The target is the sulfur carrier protein ThiS from a Planctomycetota bacterium.

Target sequence: MMQRMSLTLAVNGKPQEVPTGSLLPDLLKTLGLADAQVALEINGKLVPKRKWPVRELSSGDRIEVVTLVGGG

Starting nanobody, numbered sequentially: QVQLQESGGGLVQAGGSLRLSCAASGSISSLYRMGWYRQAPGKQRELVAVIRSDEPSYADSVKGRFTISRDNAKNTVYLQMDSLRPEDTAVYYCNALLLGRRVDIYWGQGTQVTVSS

The two are predicted to dock like this:
Amino acid sequence: MMQRMSLTLAVNGKPQEVPTGSLLPDLLKTLGLADAQVALEINGKLVPKRKWPVRELSSGDRIEVVTLVGGG
Amino acid sequence: QVQLQESGGGLVQAGGSLRLSCAASGSISSLYRMGWYRQAPGKQRELVAVIRSDEPSYADSVKGRFTISRDNAKNTVYLQMDSLRPEDTAVYYCNALLLGRRVDIYWGQGTQVTVSS
């Protein structure tokens, strides 16, 4: 029986904690971005949308969410 | 609490097939996704497949050979593994993510799959 553990990562510079085993879409859902028109970089590298469903998250990841329609 | 029960592992010759099952029970009203990971001896655990609602996604190493599916009435996920190779030998772990007030992830105890040449 495995104990619950969490990862600490950053989204647009803000700290986030998620359980170990979290995938990128899980995070997007909790941030209210599941249907958003965004591009994502993790650790400075673009993550193509087709890879999102299987992208594992790691402690220390830096995630940048970029709005595709322009921000204010 | 959530319990995950895996079954269907075993010994199979290369080129053969196995079907894994994982049933979720307990406090599962907020169940969001289920999936499969695997870990071979001396290697890191890796994602194999995941299903959210009825939308499956696969790691590149198994795409086209493995199929994940879900029976929502039974809260059970299946992994149909075809064209098995010796490198598929691993302990396969079921995984469930719940989206309640916070994200909670549960892991099964694993089922051994051994593919002989």
């Amino acid at each position: 029986m495995m104990q619950r553990m969490s990862l600490t990562l950053a989204v647009n510079g803000k700290p986030q904690e998620v359980p170990t085993g979290s995938l990128l879409p899980d995070l997007l859902k909790t941030l209210g971005l599941a249907d958003a028109q965004v591009a994502l970089e993790i650790n400075g590298k673009l993550v193509p949308k087709r890879k999102w469903p299987v992208r594992e998250l790691s402690s220390g990841d830096r995630i940048e969410v970029v709005t595709l329609v322009g921000g204010g | 609490q959530v319990q995950l029960q895996e079954s269907g592992g075993g010994l199979v010759q290369a080129g053969g097939s196995l079907r894994l099952s994982c049933a979720a029970s307990g406090s599962i009203s907020s169940l969001y996704r289920m999936g499969w990971y695997r870990q071979a001896p001396g290697k890191q655990r890796e994602l194999v497949a995941v299903i959210r609602s009825d939308e499956p996604s696969y790691a590149d190493s198994v795409k086209g050979r493995f199929t994940i599916s879900r029976d929502n009435a039974k809260n059970t996920v299946y992994l149909q593994m075809d064209s098995l190779r010796p490198e598929d030998t691993a302990v396969y772990y079921c995984n469930a993510l719940l989206l309640g007030r916070r994200v909670d992830i549960y892991w099964g105890q694993g089922t051994q799959v051994t593919v002989s040449s």

Every structure here is computed rather than measured, as is every verdict on whether an edit strengthens, weakens or maintains binding.

Round 1. What happens on changing the binder's arginine 33 to tyrosine, in CDR1?

Prediction: A large loss. Arg33 forms a salt bridge with target Asp26, hydrogen-bonds to the Gly21 backbone and rests against Leu23. Tyrosine cannot supply the charge, which may be why no reliable complex emerges.

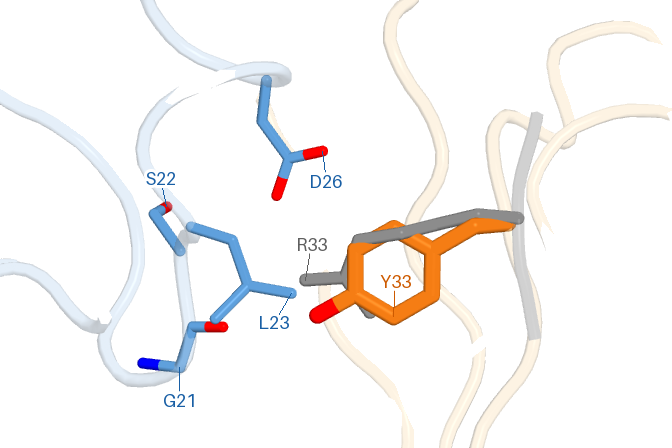
Arginine 33 to tyrosine, overlaid on the earlier pose near Gly21, Leu23 and Asp26, with the old side chain gray, the new one orange and target residues blue. The close-ups each come from a single predicted structure, whose polar contacts are dashed; only those that persist from model to model count as bonds in the text.

Round 2. What about serine 57 to alanine in CDR2, with leucine 99 to phenylalanine and isoleucine 105 to tyrosine in CDR3?

Prediction: This is a better predicted binder, and all three edits are kept. Tyr105 gives up contact with target Gly21 but adds hydrogen bonds to Ser22 and Asp26. Phe99 lies against target Lys29, as leucine did, and position 57 stays peripheral. This round cannot apportion the credit.

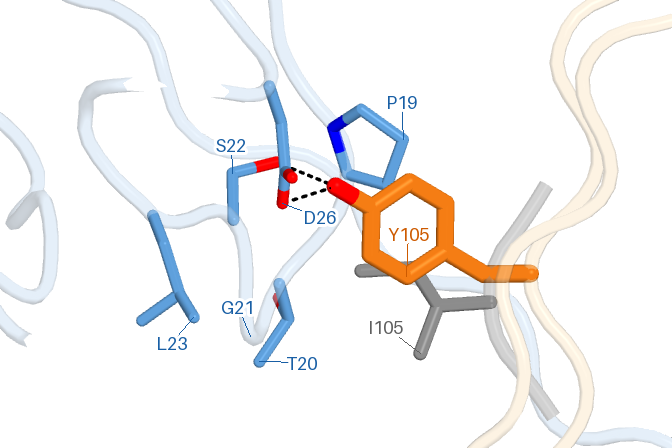
Isoleucine 105 to tyrosine, near target Pro19, Ser22 and Asp26.

Round 3. How does the binder fare with arginine 33 to histidine, leucine 97 to tyrosine and tyrosine 106 to phenylalanine?

Prediction: It scores far below the best design so far, with no dependable pose. Arg33 and CDR3's Leu97 both contacted target Asp26, while Tyr106 had no lasting partner. Losing the salt bridge would fit round 1, but no edit is isolated.

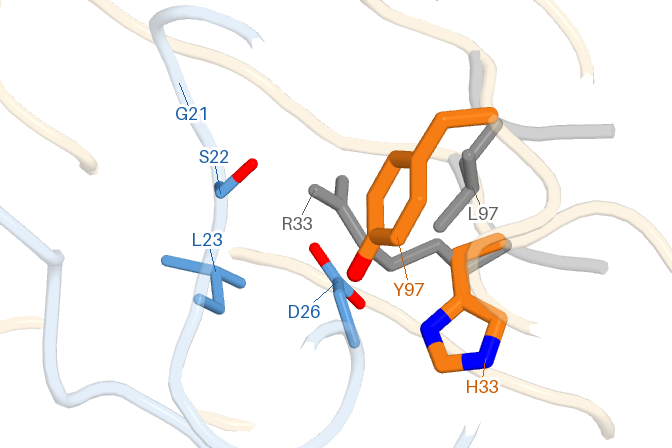
Arginine 33 to histidine and leucine 97 to tyrosine, overlaid on the earlier pose near target Gly21 and Asp26.

Round 4. What follows from tyrosine 105 to arginine?

Prediction: The edit is predicted to be very harmful. Tyrosine lay against target Pro19 and hydrogen-bonded to Ser22 and Asp26. Arginine yields no trustworthy pose, so perhaps a long, positive side chain fits poorly here.

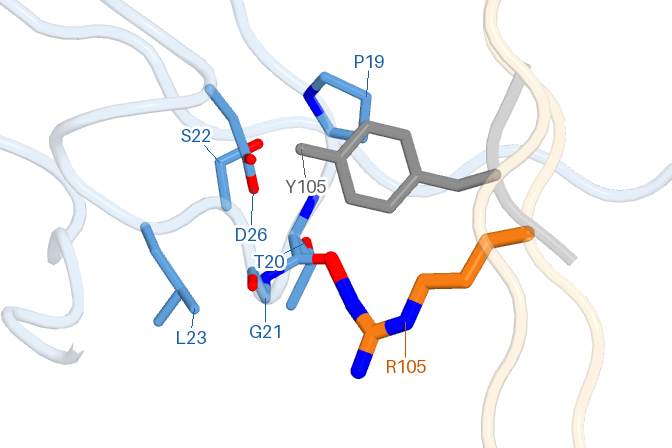
Tyrosine 105 to arginine, near target Pro19, Ser22 and Asp26.

Round 5. And tyrosine 32 to aspartate, in CDR1?

Prediction: A gain, which is carried forward. Tyrosine merely leaned on target Lys29, whereas aspartate forms a salt bridge with it. That attraction apparently outweighs having the target's negative Asp26 nearby.

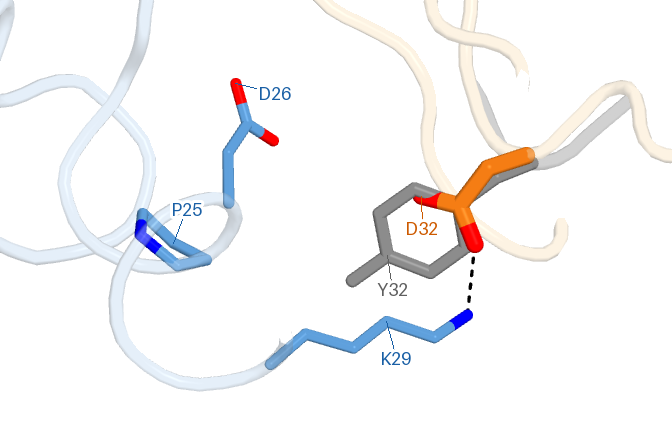
Tyrosine 32 to aspartate, near target Asp26 and Lys29.

Round 6. What does reverting phenylalanine 99 to leucine do?

Prediction: It makes a poorer predicted binder, so Phe99 stays. The ring touches target Lys29 and Thr30, while leucine reaches only Lys29. The broader surface probably helps, and may account for some of round 2's gain.

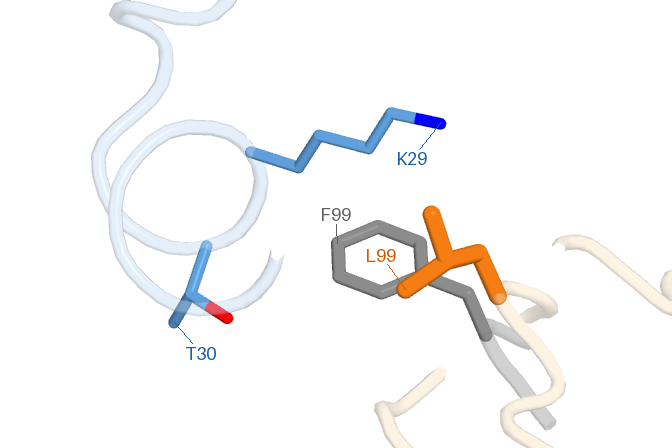
Phenylalanine 99 to leucine, near target Lys29 and Thr30.

Round 7. Where does tyrosine 105 to threonine lead?

Prediction: It scores above the best design so far and takes its place. Threonine retains only the contact with target Pro19, giving up the hydrogen bonds to Ser22 and Asp26. Meanwhile, binder Leu97 reaches target Pro19, and binder Arg52 gains a hydrogen bond to the target's Pro53 backbone. The smaller side chain may let its neighbours settle more closely.

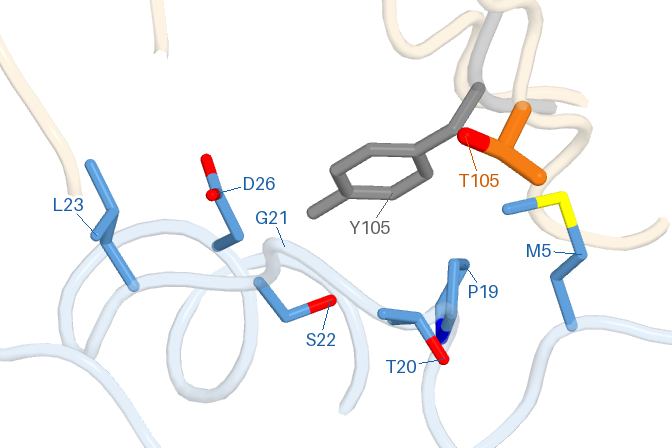
Tyrosine 105 to threonine, near target Pro19, Ser22 and Asp26.

Round 8. What comes of three CDR2 edits, arginine 52 to serine, tyrosine 58 to tryptophan and alanine 59 to proline?

Prediction: Together they are predicted to be harmful. Arg52 rests on target Pro25, pairs with Asp26 and hydrogen-bonds to the Pro53 backbone; serine holds none of these. Positions 58 and 59 only graze target Val54 before and after. The arginine's removal is the likeliest cause, though it is not isolated.

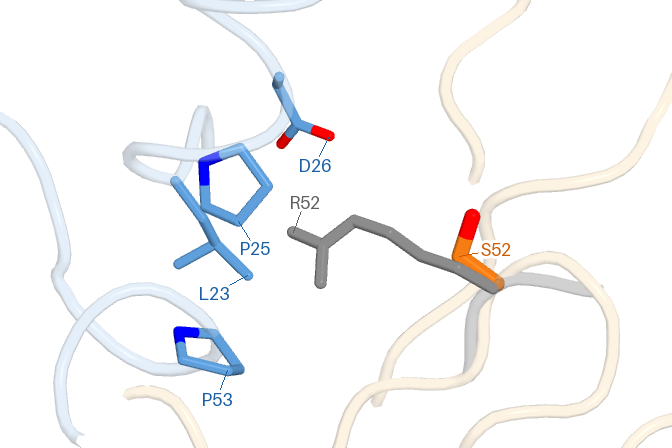
Arginine 52 to serine, near target Pro25, Asp26 and Pro53.

Round 9. How does leucine 97 to serine turn out?

Prediction: A large loss. Leucine lies against target Pro19 and Asp26, but serine finds no stable partner. The binder shifts, and its Arg52, Phe99 and Val103 lose contacts too. Serine is probably too short to support this part of the interface.

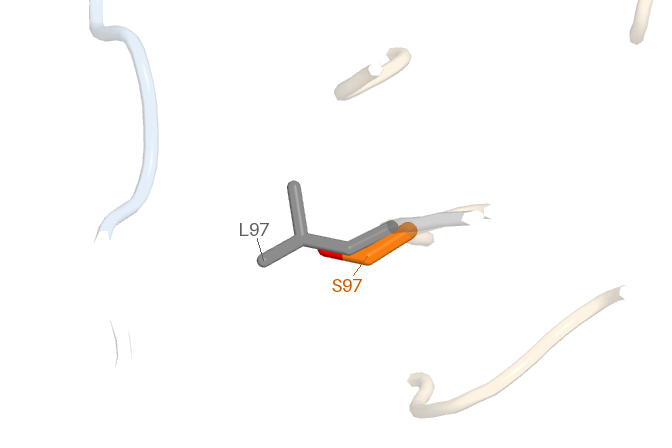
Leucine 97 to serine, with the old binder overlaid on the new pose and no target residue near enough to draw.

Round 10. And leucine 97 to glutamine?

Prediction: The edit is predicted to be harmless, with no clear gain, so leucine stays. Glutamine lets go of target Pro19 but still touches Asp26 and adds a hydrogen bond to Ser22. Set beside serine, this suggests that reach matters more here than being nonpolar.

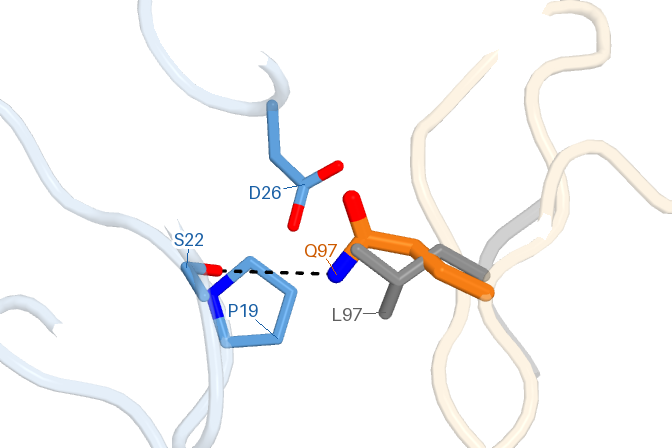
Leucine 97 to glutamine, near target Pro19, Ser22 and Asp26.

Round 11. What is the effect of tyrosine 58 to leucine?

Prediction: It scores about level with the best design so far and is not adopted. Both side chains only brush target Val54, so the ring seems to contribute little.

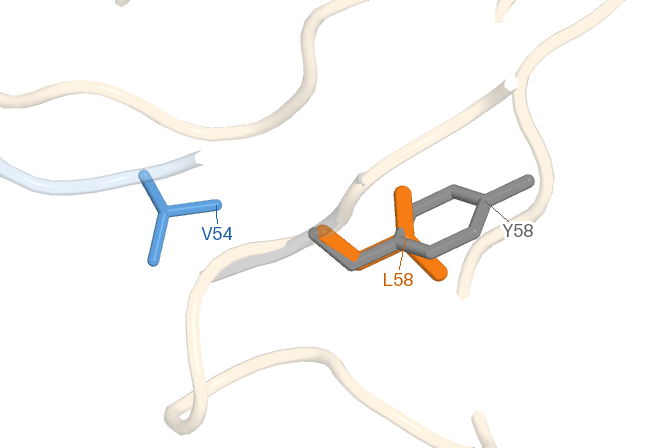
Tyrosine 58 to leucine, near target Val54.

Round 12. What happens with arginine 52 to histidine?

Prediction: The result is a much poorer predicted binder. Arginine's contacts with target Pro25, Asp26 and Pro53 all vanish. Histidine is shorter and mostly uncharged, which likely prevents it from replacing the salt bridge.

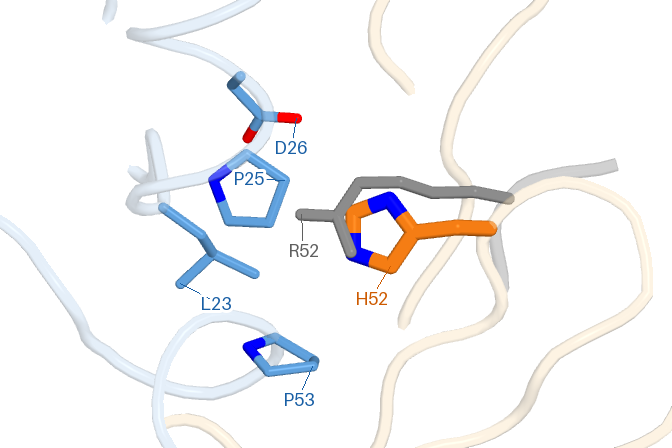
Arginine 52 to histidine, near target Pro25, Asp26 and Pro53.

Round 13. How about tyrosine 58 to methionine?

Prediction: Essentially no change, and tyrosine remains. Methionine skims target Val54 just as tyrosine and leucine do, consistent with a tolerant position at the rim.

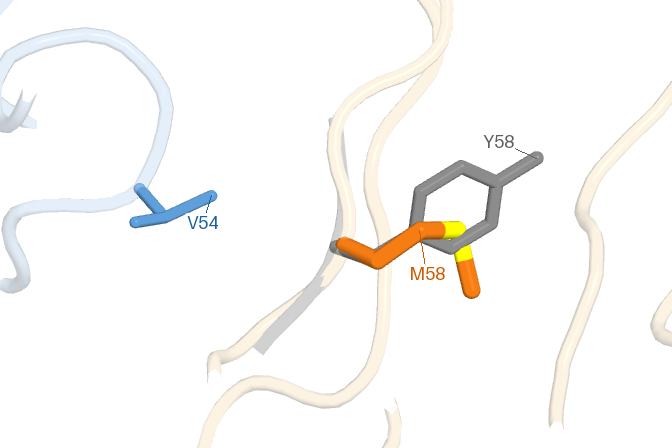
Tyrosine 58 to methionine, near target Val54.

Round 14. What does threonine 105 to lysine bring?

Prediction: A large loss. Lysine leaves target Pro19 and hydrogen-bonds to the backbone of Thr20 and Gly21. Elsewhere, binder Arg33 loses its hydrogen bond to target Gly21, and framework Leu47 its backbone bond to target Glu56. As arginine also suggested, a long, positive side chain here seems to disrupt more than it adds.

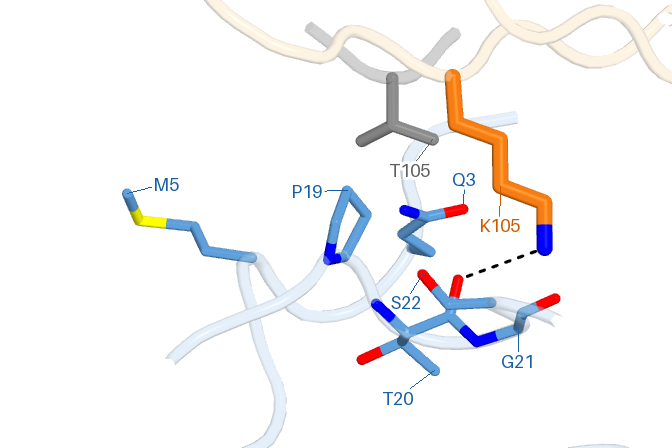
Threonine 105 to lysine, near target Pro19, Thr20 and Gly21.

Round 15. How does arginine 52 to leucine compare?

Prediction: It falls far below the best design so far, and no credible complex is found. Leucine can offer neither the salt bridge to target Asp26 nor the hydrogen bond to Pro53, a plausible reason.

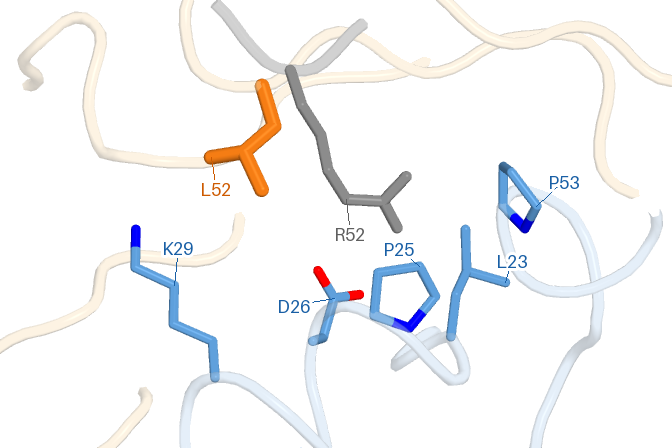
Arginine 52 to leucine, near target Pro25, Asp26 and Pro53.

Round 16. What results from aspartate 32 to asparagine, valine 50 to serine and valine 103 to methionine?

Prediction: The combination is predicted to be very harmful. Asn32 loses the salt bridge to target Lys29, and Ser50, in CDR2, scarcely reaches the target Leu23 that valine covered. Met103, in CDR3, keeps target Pro19 but exchanges Thr30 for Val18 and Asp26. Any of the three could contribute.

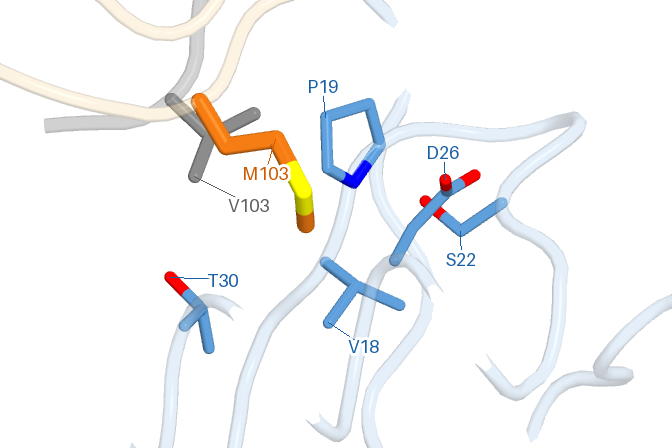
Valine 103 to methionine, near target Val18, Pro19, Asp26 and Thr30.

Round 17. What about arginine 52 to tyrosine?

Prediction: A large loss. Tyrosine still rests on target Pro25 and hydrogen-bonds to Asp26, but the bond to Pro53 goes, and binder Leu47 parts from target Glu56. A neutral hydrogen bond appears to be a poor substitute for the charge pair.

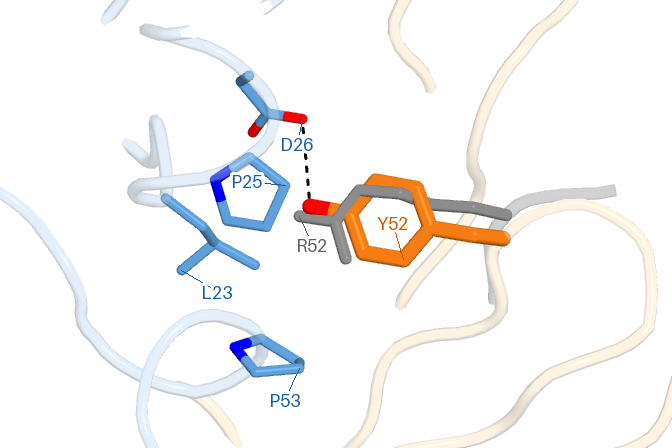
Arginine 52 to tyrosine, near target Pro25, Asp26 and Pro53.

Round 18. And arginine 52 to methionine?

Prediction: This is a far poorer predicted binder. Methionine is long and flexible like arginine, yet only grazes target Pro25, Asp26 and Lys29. Taken together, the substitutions here suggest a need for both reach and a positive, hydrogen-bonding tip.

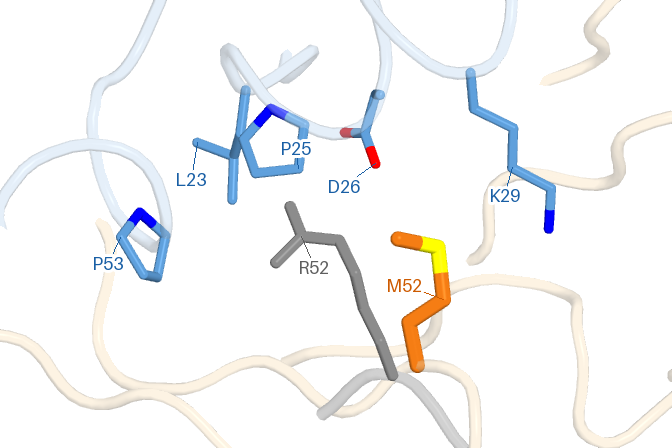
Arginine 52 to methionine, near target Pro25, Asp26 and Lys29.

Round 19. What does alanine 57 to methionine do?

Prediction: It comes out about even, so alanine stays. Both residues touch target Pro53, and the extra length finds no new partner. Small contact gains and losses elsewhere may cancel out.

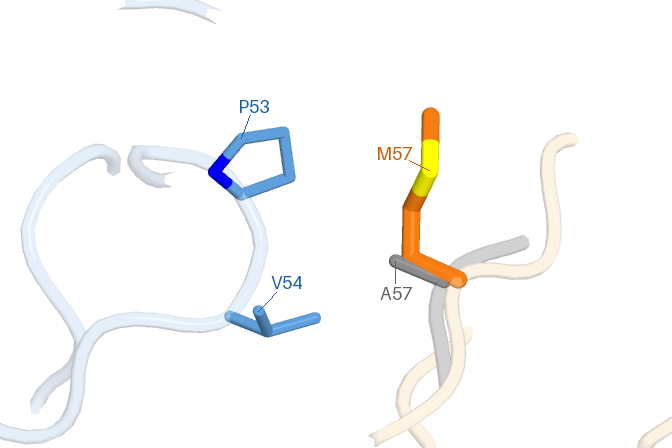
Alanine 57 to methionine, near target Pro53 and Val54.

The best design overall comes from round 7 and is a far better predicted binder than the start. It carries tyrosine 32 to aspartate, serine 57 to alanine, leucine 99 to phenylalanine and isoleucine 105 to threonine.

Final sequence: QVQLQESGGGLVQAGGSLRLSCAASGSISSLDRMGWYRQAPGKQRELVAVIRSDEPAYADSVKGRFTISRDNAKNTVYLQMDSLRPEDTAVYYCNALLFGRRVDTYWGQGTQVTVSS

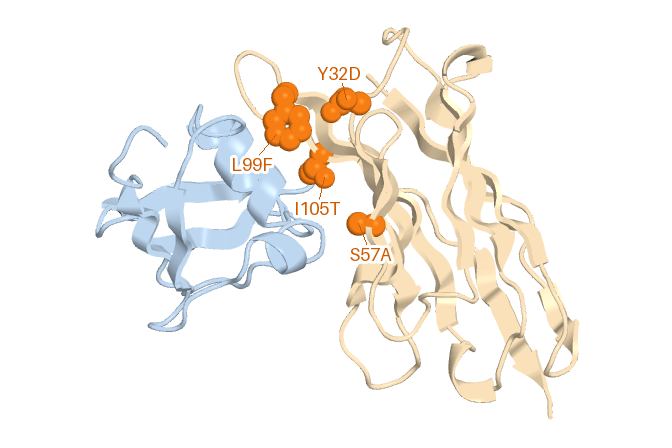
The whole final complex, with the target pale blue, the binder pale orange and side chains that differ from the start as orange spheres.

The predictions favor a binder that complements the charges on the target's short helix: arginines at 33 and 52 for target Asp26, and aspartate at 32 for target Lys29. In CDR3, they favor phenylalanine over leucine at 99, a side chain with the reach of leucine or glutamine at 97, and a small threonine at 105 beside target Pro19. Binder Val50 and Leu47 cover target Leu23, and Tyr37 hydrogen-bonds to the target's Gly21 backbone, though none of these was changed on its own. Positions 57 and 58 appear tolerant. The predictions argue against replacing either arginine, shrinking position 97 to serine, or placing lysine or arginine at 105.